Client: What surface of the target does the binder cover?

Consultant: The target is a helix-turn-helix domain of the AraC/XylS type, from Bacilli. The binder, an antibody Fv, covers parts of several helices, a loop between two of them, and the tail at the C-terminus.

Client: Here are the sequences, with each chain numbered sequentially.

Target: MSVSAYVTAFRIERACELLKRSELSVKAVSYSVGYHDQLYFSKVFKKATTFTPSEHKALVAKGVPLTGELTK

Starting antibody: VH: QVQLKQSGPGLVAPSQSLSITCTVSGFSLTDYAVSWVRQPPGKGLEWLGVINQLGSTNYNSALKSRLTISKDNSKSQVFLKMNSLQSEDTARYYCASGYGLRLLMDYWGQGTSVTVSA VL: DVLMTQSPLSLPVSLGDQASISCRSSQSIVVSYGVNSFEWYLQKPGQSPKLLIYKVSNRFSGVPNRFSGSGSGTDFTLKISRVEAEDLGVYYCFQNFLGTLTFGGGTKLEIK

Modelled complex:
């Protein structure tokens, strides 16, 4: 694994945790994890997670877990 | 109960388009993502793409130019369209549901067998 | 792209044996519970695939505890402590690392 891929994985994981906090904007999360270009952050985030940061934040606010089993 | 039922053609002419419908029940498409996976005869599984709870899509990069995934939440239907079919696209095509932001494929449709005849 | 190489391709066993199936990625993958995933699926003869293990080692609902998953980096393993007839079929590993979603080639578990 390259150093760049490792850093990216760490940053995106941290971003996912921060997006759970309703008071933090996508812009604030991007900056906090080391991305100064919010558009680039969103592209990397969507590639890594299949969701934009805004979509991810909205689904977390709706109560969708990061990983979970769905059973009736 | 969670169910995914698939429909679509079994035989497709070369260079034509494939359309498969996945009709879901027991959950809402606003809460669950749906992925598409295919399996050529006697071979392994290949992930094709996903449509998430909010309607955004992500595709297998090798196939992206030929794939469209869409849905109709009110009809509980997800659609796979693939253009320019060739013989190597002969496969069983599955839809599968995913819950959570990491898109588990925990419930699968029965699959649609598609043959591209020369 | 990340290639997932499974071994063996075919694993003949007697019922009651322990079985071990390996999946190796072409590059080291960091599996975290927030971003990346690593899963095992079973496809029984004539059936659709079924999820067995997610997040490397978590059994999906209804999966017997004789199934266990482990691994990190490039090397991942599925173990079955006592193979039963219902366990026969093809096992696939699956990974998502930074949006590179791929299945392994499969390992067929069959009676010798």
């Amino acid at each position: 694994m390259s150093v760049s891929a490792y850093v990216t994985a760490f940053r995106i994981e941290r971003a996912c945790e921060l997006l759970k906090r309703s008071e933090l904007s996508v812009k604030a999360v991007s900056y906090s994890v080391g991305y100064h270009d919010q558009l680039y952050f969103s592209k990397v985030f969507k590639k890594a997670t299949t969701f934009t940061p805004s979509e991810h934040k909205a689904l977390v606010a709706k109560g969708v877990p990061l990983t979970g089993e769905l059973t009736k | 109960q969670v169910q995914l039922k698939q429909s679509g053609p079994g035989l497709v002419a070369p260079s034509q388009s494939l359309s498969i419908t996945c009709t879901v029940s027991g959950f809402s498409l606003t809460d669950y993502a749906v992925s598409w996976v295919r399996q050529p005869p006697g071979k392994g599984l290949e992930w094709l793409g996903v449509i998430n709870q909010l309607g955004s899509t992500n595709y297998n990069s090798a196939l992206k130019s030929r794939l469209t995934i869409s849905k109709d939440n009110s009809k509980s239907q997800v659609f796979l369209k693939m253009n320019s079919l060739q013989s190597e696209d002969t496969a069983r095509y599955y839809c599968a549901s995913g819950y959570g932001l990491r898109l588990l494929m925990d419930y699968w449709g029965q699959g649609t067998s598609v043959t591209v005849s020369a | 792209d990340v290639l997932m190489t499974q071994s063996p391709l075919s694993l003949p066993v007697s019922l009651g044996d322990q079985a071990s199936i390996s999946c190796r990625s072409s590059q080291s993958i960091v599996v975290s519970y927030g971003v990346n995933s690593f899963e095992w699926y079973l496809q029984k003869p004539g059936q659709s695939p079924k999820l067995l293990i997610y997040k490397v080692s978590n059994r999906f609902s209804g999966v017997p505890n004789r199934f266990s998953g482990s691994g990190s980096g490039t090397d991942f393993t599925l173990k079955i402590s006592r193979v039963e007839a219902e366990d026969l079929g093809v096992y696939y590993c699956f990974q998502n690392f930074l949006g590179t979603l791929t299945f392994g080639g499969g390992t067929k578990l069959e009676i010798k």

Consultant: All the structures and outcomes here are computed, and none is measured. Each mutant is compared with the reference, the best design so far.

Client: What does light Gly34→Val do?

Consultant: The modelled interaction gets stronger. In CDR-L1, the glycine only grazes target Glu13 and Leu66, whereas valine rests against Cys16, Thr49 and Leu66. It probably fills a mostly nonpolar space, outweighing a few lost heavy-chain contacts. This mutant becomes the reference.

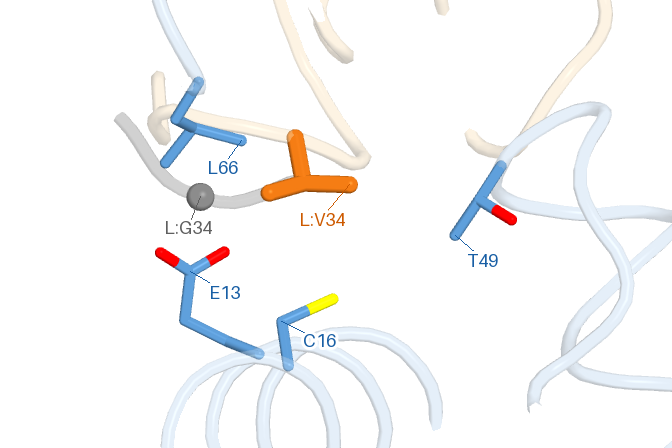
Light Gly34→Val, with the old side chain in gray, the new one in orange, and target Glu13, Cys16, Thr49 and Leu66 in blue. Only one of the repeated predictions is pictured each time, with dashes for its possible hydrogen bonds; the text counts only contacts that most of the models share.

Client: What about light Gly99→Ala, in CDR-L3?

Consultant: Computed binding goes down. The glycine makes a backbone hydrogen bond with the backbone of target Ala48. Alanine touches that residue but loses the bond, suggesting that even a methyl group disturbs the close approach. The salt bridge from heavy Asp31 to target Lys62 also goes.

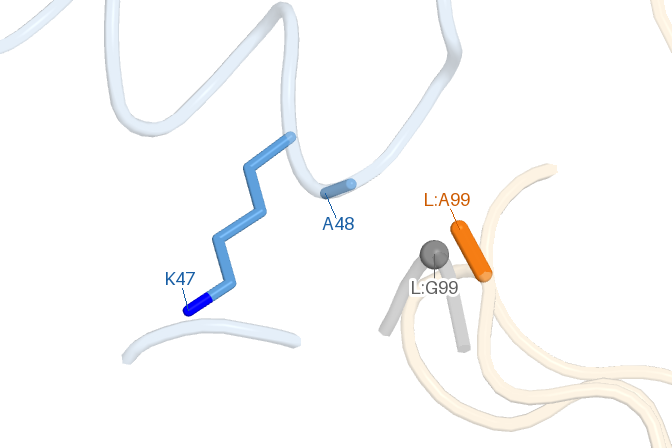
Light Gly99→Ala beside target Lys47 and Ala48.

Client: And heavy Asn58→Ser?

Consultant: Predicted binding is unchanged. Both side chains lie against target Thr50 from this CDR-H2 position, so a smaller polar residue seems adequate here. The reference keeps asparagine.

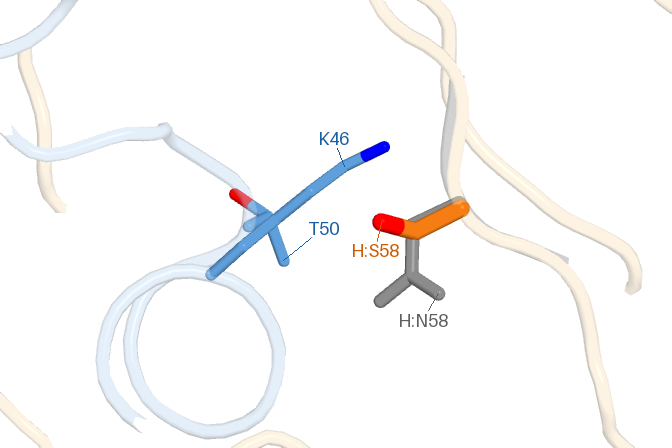
Heavy Asn58→Ser with target Lys46 and Thr50.

Client: How does heavy Gln53→Trp fare, in the same loop?

Consultant: It weakens the modelled interaction. Glutamine touches target Phe51 and Leu59; tryptophan keeps Leu59 and reaches Val64 but leaves Phe51. Heavy Asp31 also loses its salt bridge, and heavy Asn58 its contact with target Thr50. The large ring may be hard to accommodate without disturbing its neighbors.

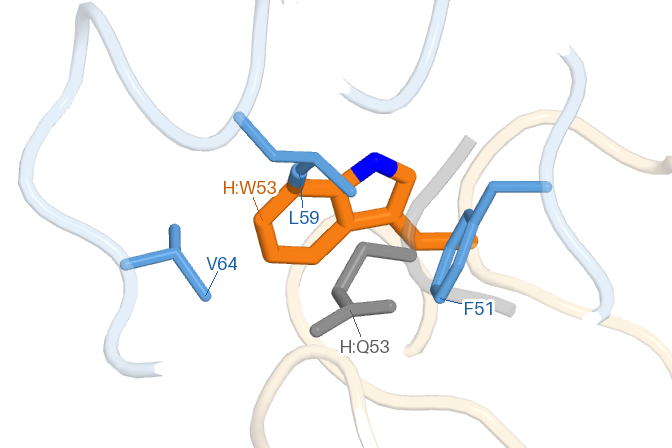
Heavy Gln53→Trp among target Phe51, Leu59 and Val64.

Client: What happens with heavy Gly100→Tyr, in CDR-H3?

Consultant: Predicted binding is reduced. Glycine skims target Phe51 and Val64 through Leu66. Tyrosine meets Thr49, Phe51, His56, Leu66 and Thr67, and hydrogen-bonds to His56. However, heavy Asn52 loses its hydrogen bond to target Glu55, and the heavy Asp31 salt bridge breaks. Making room for the ring seems to shift the binder off its polar contacts.

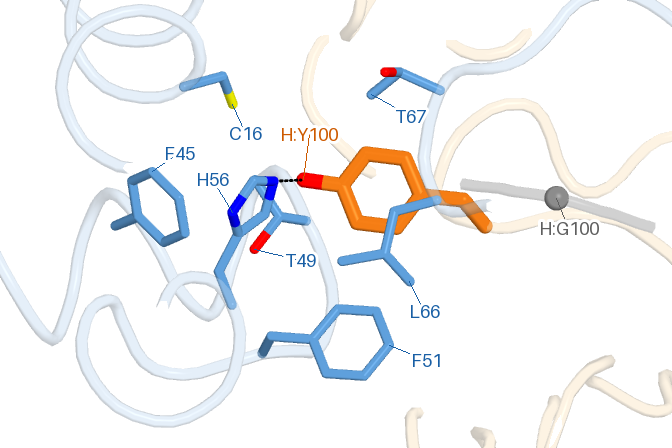
Heavy Gly100→Tyr, with the old binder laid onto the new pose, near target Thr49, Phe51, His56, Leu66 and Thr67.

Client: Does light Ile29→Leu make a difference?

Consultant: Computed binding stays about level. The CDR-L1 isoleucine touches target Met1, while leucine has no lasting contact with the target. That contact with the very end of the chain apparently contributes little, and the reference stands.

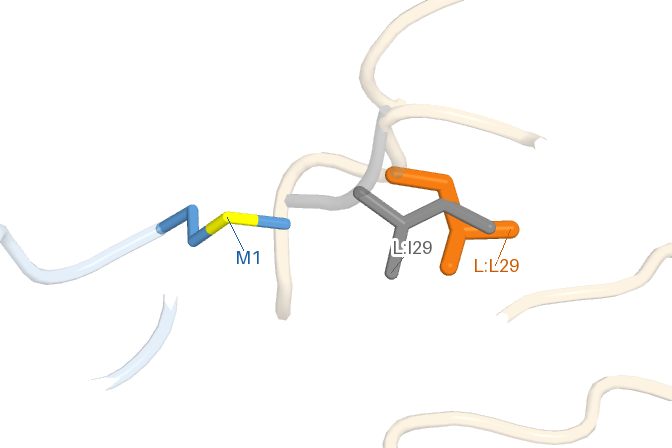
Light Ile29→Leu and target Met1.

Client: What of light Gly99→Ser?

Consultant: The modelled interaction gets weaker. Serine touches target Lys47 and hydrogen-bonds to its backbone, but the glycine's backbone bond with Ala48 is gone. As with alanine, a side chain seems to cost more here than it brings.

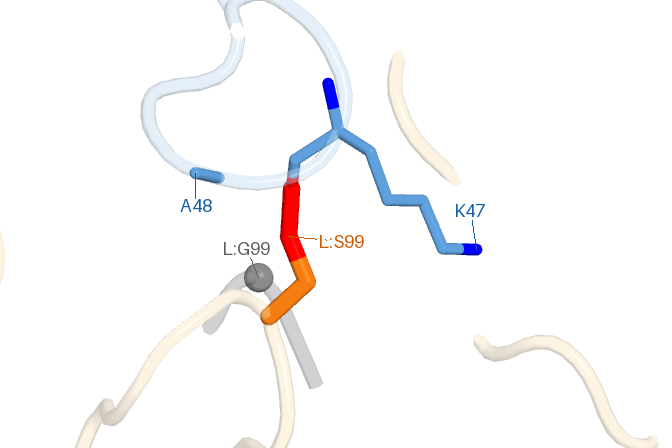
Light Gly99→Ser next to target Lys47 and Ala48.

Client: And light Tyr54→Glu, in the framework?

Consultant: There is no real change in predicted binding. Tyrosine lies against target Glu69 and hydrogen-bonds to it, while glutamate only brushes Gly68 and Glu69. Losing that bond and putting like charges near each other might seem costly, but this part of the tail may be exposed or mobile enough to tolerate both. Tyrosine stays.

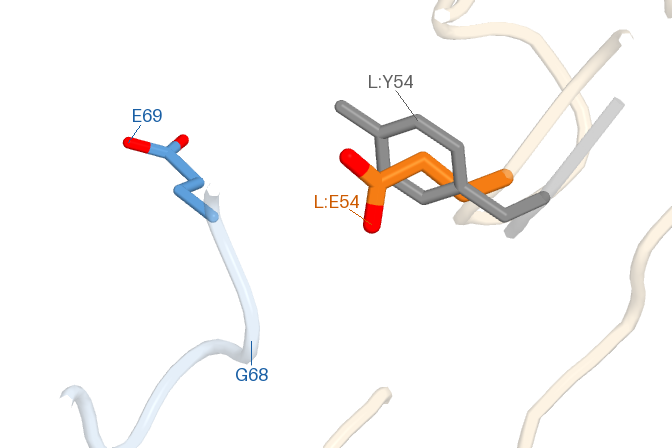
Light Tyr54→Glu with target Gly68 and Glu69.

Client: What comes of light Phe60→Tyr?

Consultant: Predicted binding is improved. This CDR-L2 residue has only a glancing contact either way, with target Thr71 as phenylalanine and Leu70 as tyrosine. No hydrogen bond to the target appears for the added hydroxyl, so the contacts do not explain the gain. The new reference carries light Val34 and Tyr60.

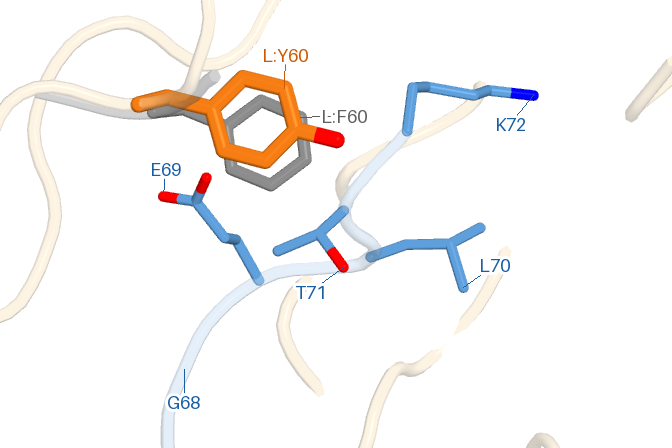
Light Phe60→Tyr alongside the target's tail, Gly68 to Lys72.

Client: How about heavy Asp106→Ile?

Consultant: Computed binding holds roughly steady. This CDR-H3 aspartate has no stable contact with the target, and isoleucine merely grazes target Thr71. The position is probably too peripheral for the switch from charged to nonpolar to matter, and the mutation is not kept.

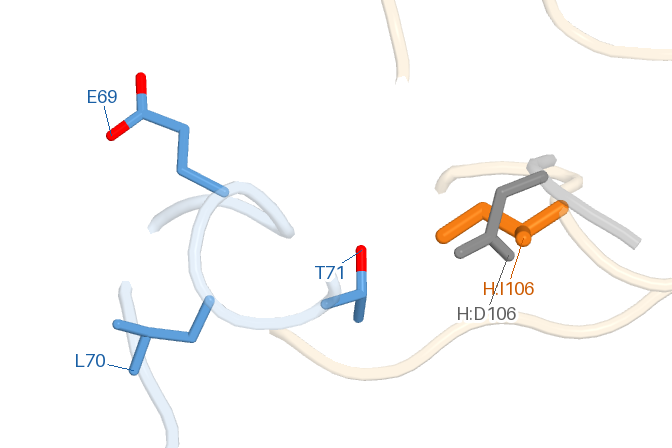
Heavy Asp106→Ile near target Glu69, Leu70 and Thr71.

Client: What does heavy Leu101→Tyr do in that loop?

Consultant: Computed binding drops. Leucine nestles among target Phe51, His56, Leu59, Val64 and Leu66, with a backbone hydrogen bond to Pro65. Tyrosine gives up Leu59 and Val64, reaches Thr49 and Thr67, hydrogen-bonds to His56 and moves the backbone bond to Leu66. Meanwhile, heavy Asn52 and Ser56 both lose their bonds to target Glu55. As at heavy position 100, fitting a ring appears to displace CDR-H2.

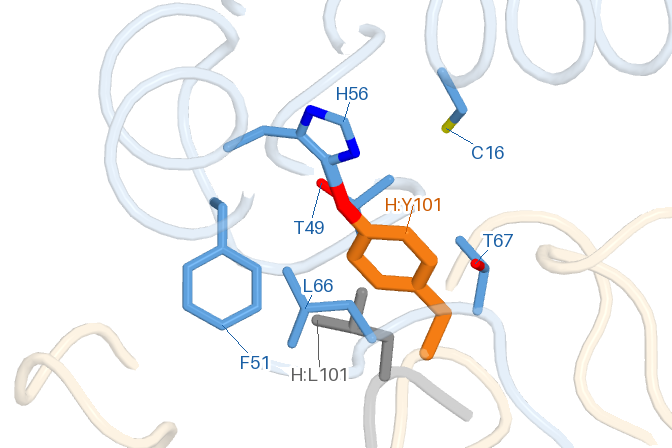
Heavy Leu101→Tyr, with the old binder laid onto the new pose, among target Thr49, Phe51, His56, Leu66 and Thr67.

Client: And heavy Asn52→Tyr?

Consultant: Predicted binding is sharply reduced. From CDR-H2, asparagine hydrogen-bonds to target Glu55 and the backbone of Thr50 while resting on Phe51. With tyrosine, the complex has no reliable predicted arrangement, so its contacts cannot be read. A compact amide can both donate and accept hydrogen bonds, and a long ring probably cannot stand in for it.

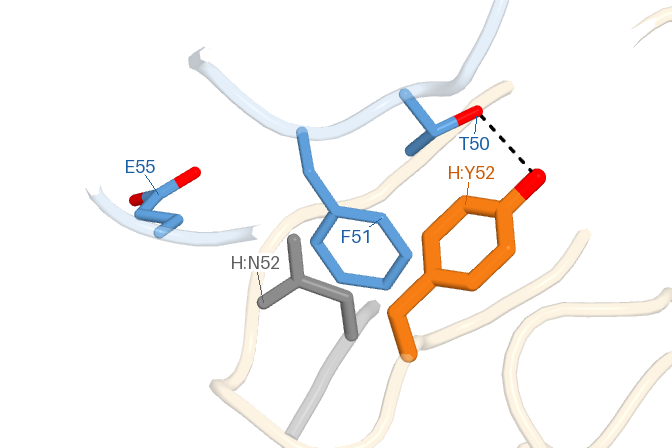
Heavy Asn52→Tyr with target Thr50, Phe51 and Glu55.

Client: What about heavy Leu54→Phe, also in CDR-H2?

Consultant: Computed binding goes up. Leucine touches target Glu55 and Leu59; phenylalanine keeps both and adds Phe51 and Ala58. The flat ring plausibly covers more of this largely nonpolar helix surface. That seems to outweigh the losses, which include backbone hydrogen bonds from heavy Thr57 to target Lys46 and heavy Leu101 to target Pro65. Heavy Phe54 joins the two light mutations in the reference.

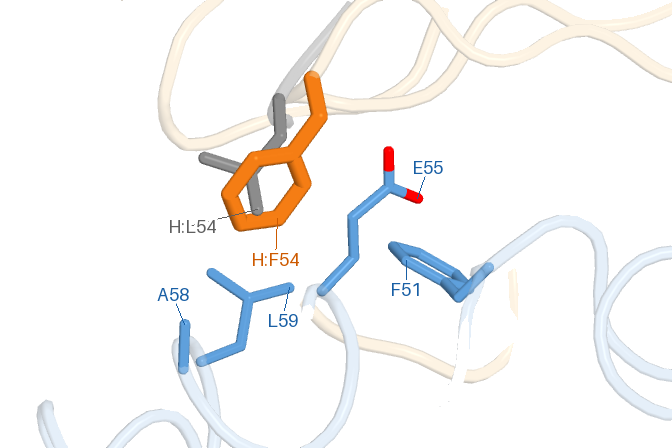
Heavy Leu54→Phe against target Phe51, Glu55, Ala58 and Leu59.

Client: How does light Tyr33→Phe turn out?

Consultant: The modelled interaction is about as strong as before. In CDR-L1, tyrosine touches target Cys16 and Leu66 and hydrogen-bonds to Glu17. Without the hydroxyl, the ring lies against target Tyr6, Ala9, Phe10 and Glu13 instead. The new contacts may offset the old ones, and the reference retains tyrosine.

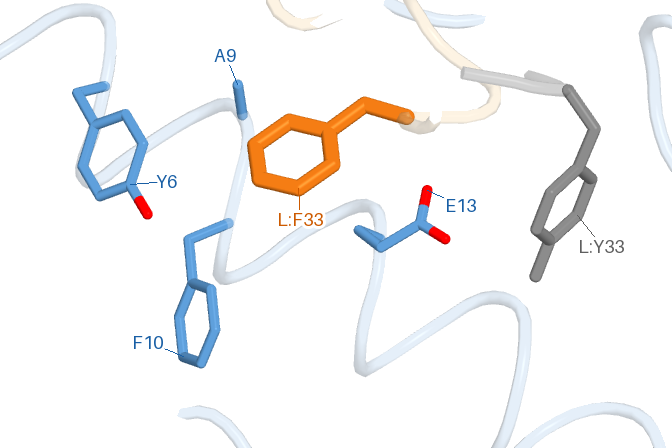
Light Tyr33→Phe, with the old binder laid onto the new pose, beside target Tyr6, Ala9, Phe10 and Glu13.

Client: And light Tyr54→Leu?

Consultant: Predicted binding is essentially unchanged. Tyrosine here touches target Gly68 and Glu69, whereas leucine makes no persistent contact, and some CDR-L1 contacts rearrange. Together with the glutamate mutant, this suggests that little depends on this framework side chain. The reference stays as it is.

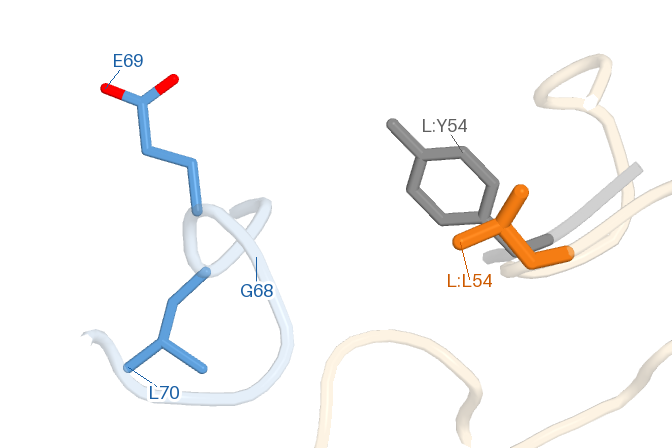
Light Tyr54→Leu near target Gly68, Glu69 and Leu70.

Client: What is the effect of heavy Ser56→Ile?

Consultant: The modelled interaction weakens. The CDR-H2 serine hydrogen-bonds to target Glu55. Isoleucine has no hydroxyl to offer and leans on Lys46 instead, while heavy Asn58 loses a hydrogen bond it makes to target Thr50 in this reference. A small donor appears to suit the carboxylate better than a branched hydrocarbon.

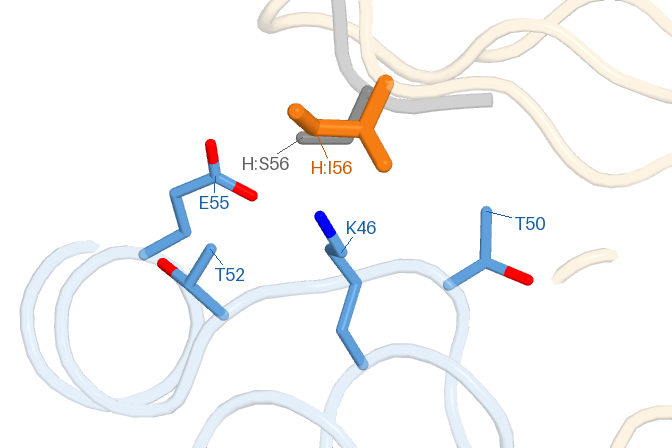
Heavy Ser56→Ile with target Lys46, Thr50, Thr52 and Glu55.

Client: What about heavy Gln53→Phe?

Consultant: Computed binding goes down a long way. Phenylalanine keeps the glutamine's contact with target Phe51 and adds Leu59. The backbone bonds of heavy Thr57 and Leu101 return, although heavy Asn58 loses its bond to target Thr50. These changes do not account for so large a drop. Since tryptophan also lowers predicted binding, the position seems poorly suited to aromatic rings.

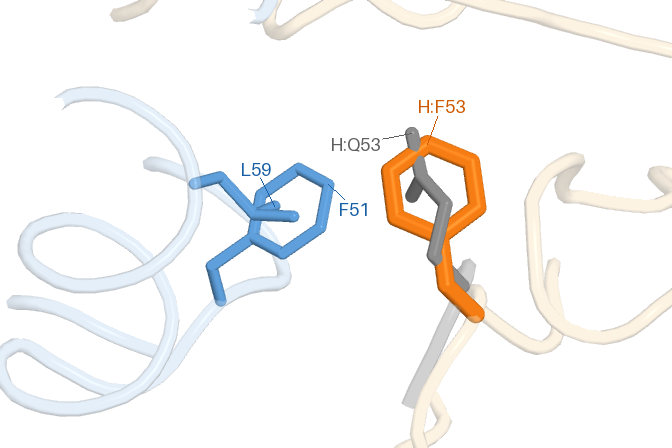
Heavy Gln53→Phe beside target Phe51 and Leu59.

Client: And light Gly99→Asn?

Consultant: The modelled interaction gets much weaker. Asparagine touches target Lys47, Ala48 and Thr49, and hydrogen-bonds to Thr50 and the Lys47 backbone. Yet the backbone bond with Ala48 disappears again. Heavy Asn58 also loses its bond to target Thr50, and heavy Leu103 its contact there. The side chain probably intrudes where both antibody chains meet the target.

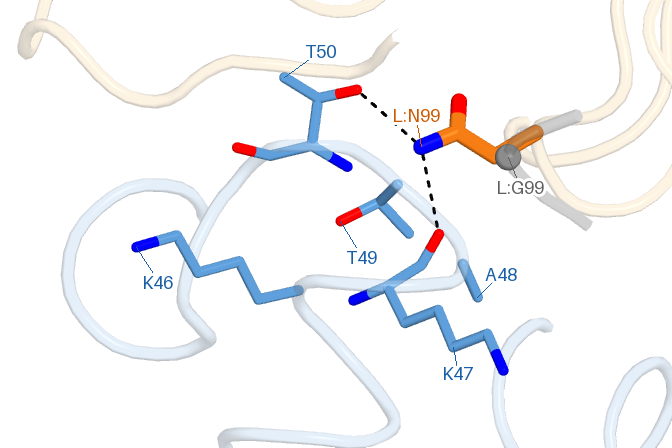
Light Gly99→Asn along target Lys46 to Thr50.

Client: Which design is best overall?

Consultant: The one with light Gly34→Val + light Phe60→Tyr + heavy Leu54→Phe. Its predicted binding is greatly improved over the start, and its interface is modelled with confidence.

Final antibody: VH: QVQLKQSGPGLVAPSQSLSITCTVSGFSLTDYAVSWVRQPPGKGLEWLGVINQFGSTNYNSALKSRLTISKDNSKSQVFLKMNSLQSEDTARYYCASGYGLRLLMDYWGQGTSVTVSA VL: DVLMTQSPLSLPVSLGDQASISCRSSQSIVVSYVVNSFEWYLQKPGQSPKLLIYKVSNRYSGVPNRFSGSGSGTDFTLKISRVEAEDLGVYYCFQNFLGTLTFGGGTKLEIK

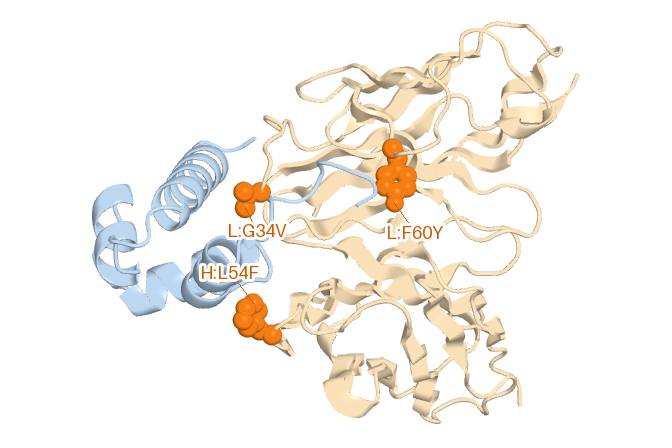
The whole final complex, with the target in pale blue, the binder in pale orange, and the side chains that differ from the start as orange spheres.

Client: So what does this target want from a binder?

Consultant: The predictions favor nonpolar cover around target Phe51 and Leu59, supplied by heavy Phe54 and Leu101, with heavy Leu103 against target Thr50 and Phe51. Beside that patch, they favor small polar side chains, heavy Asn52 and Ser56, that hydrogen-bond to target Glu55. In the light chain, they favor a compact hydrophobic residue at 34, against target Cys16 and Thr49, and glycine at 99 for the backbone bond with target Ala48. Tyrosine is preferred to phenylalanine at light 60, for unclear reasons.

Light 29, 33 and 54 and heavy 58 and 106 tolerate the substitutions tried. The predictions argue against the aromatic rings tried at heavy 52, 53, 100 and 101, isoleucine at heavy 56, and adding a side chain at light 99. Extra contacts appear to help most when they leave the bonds to target Glu55 and Ala48 intact.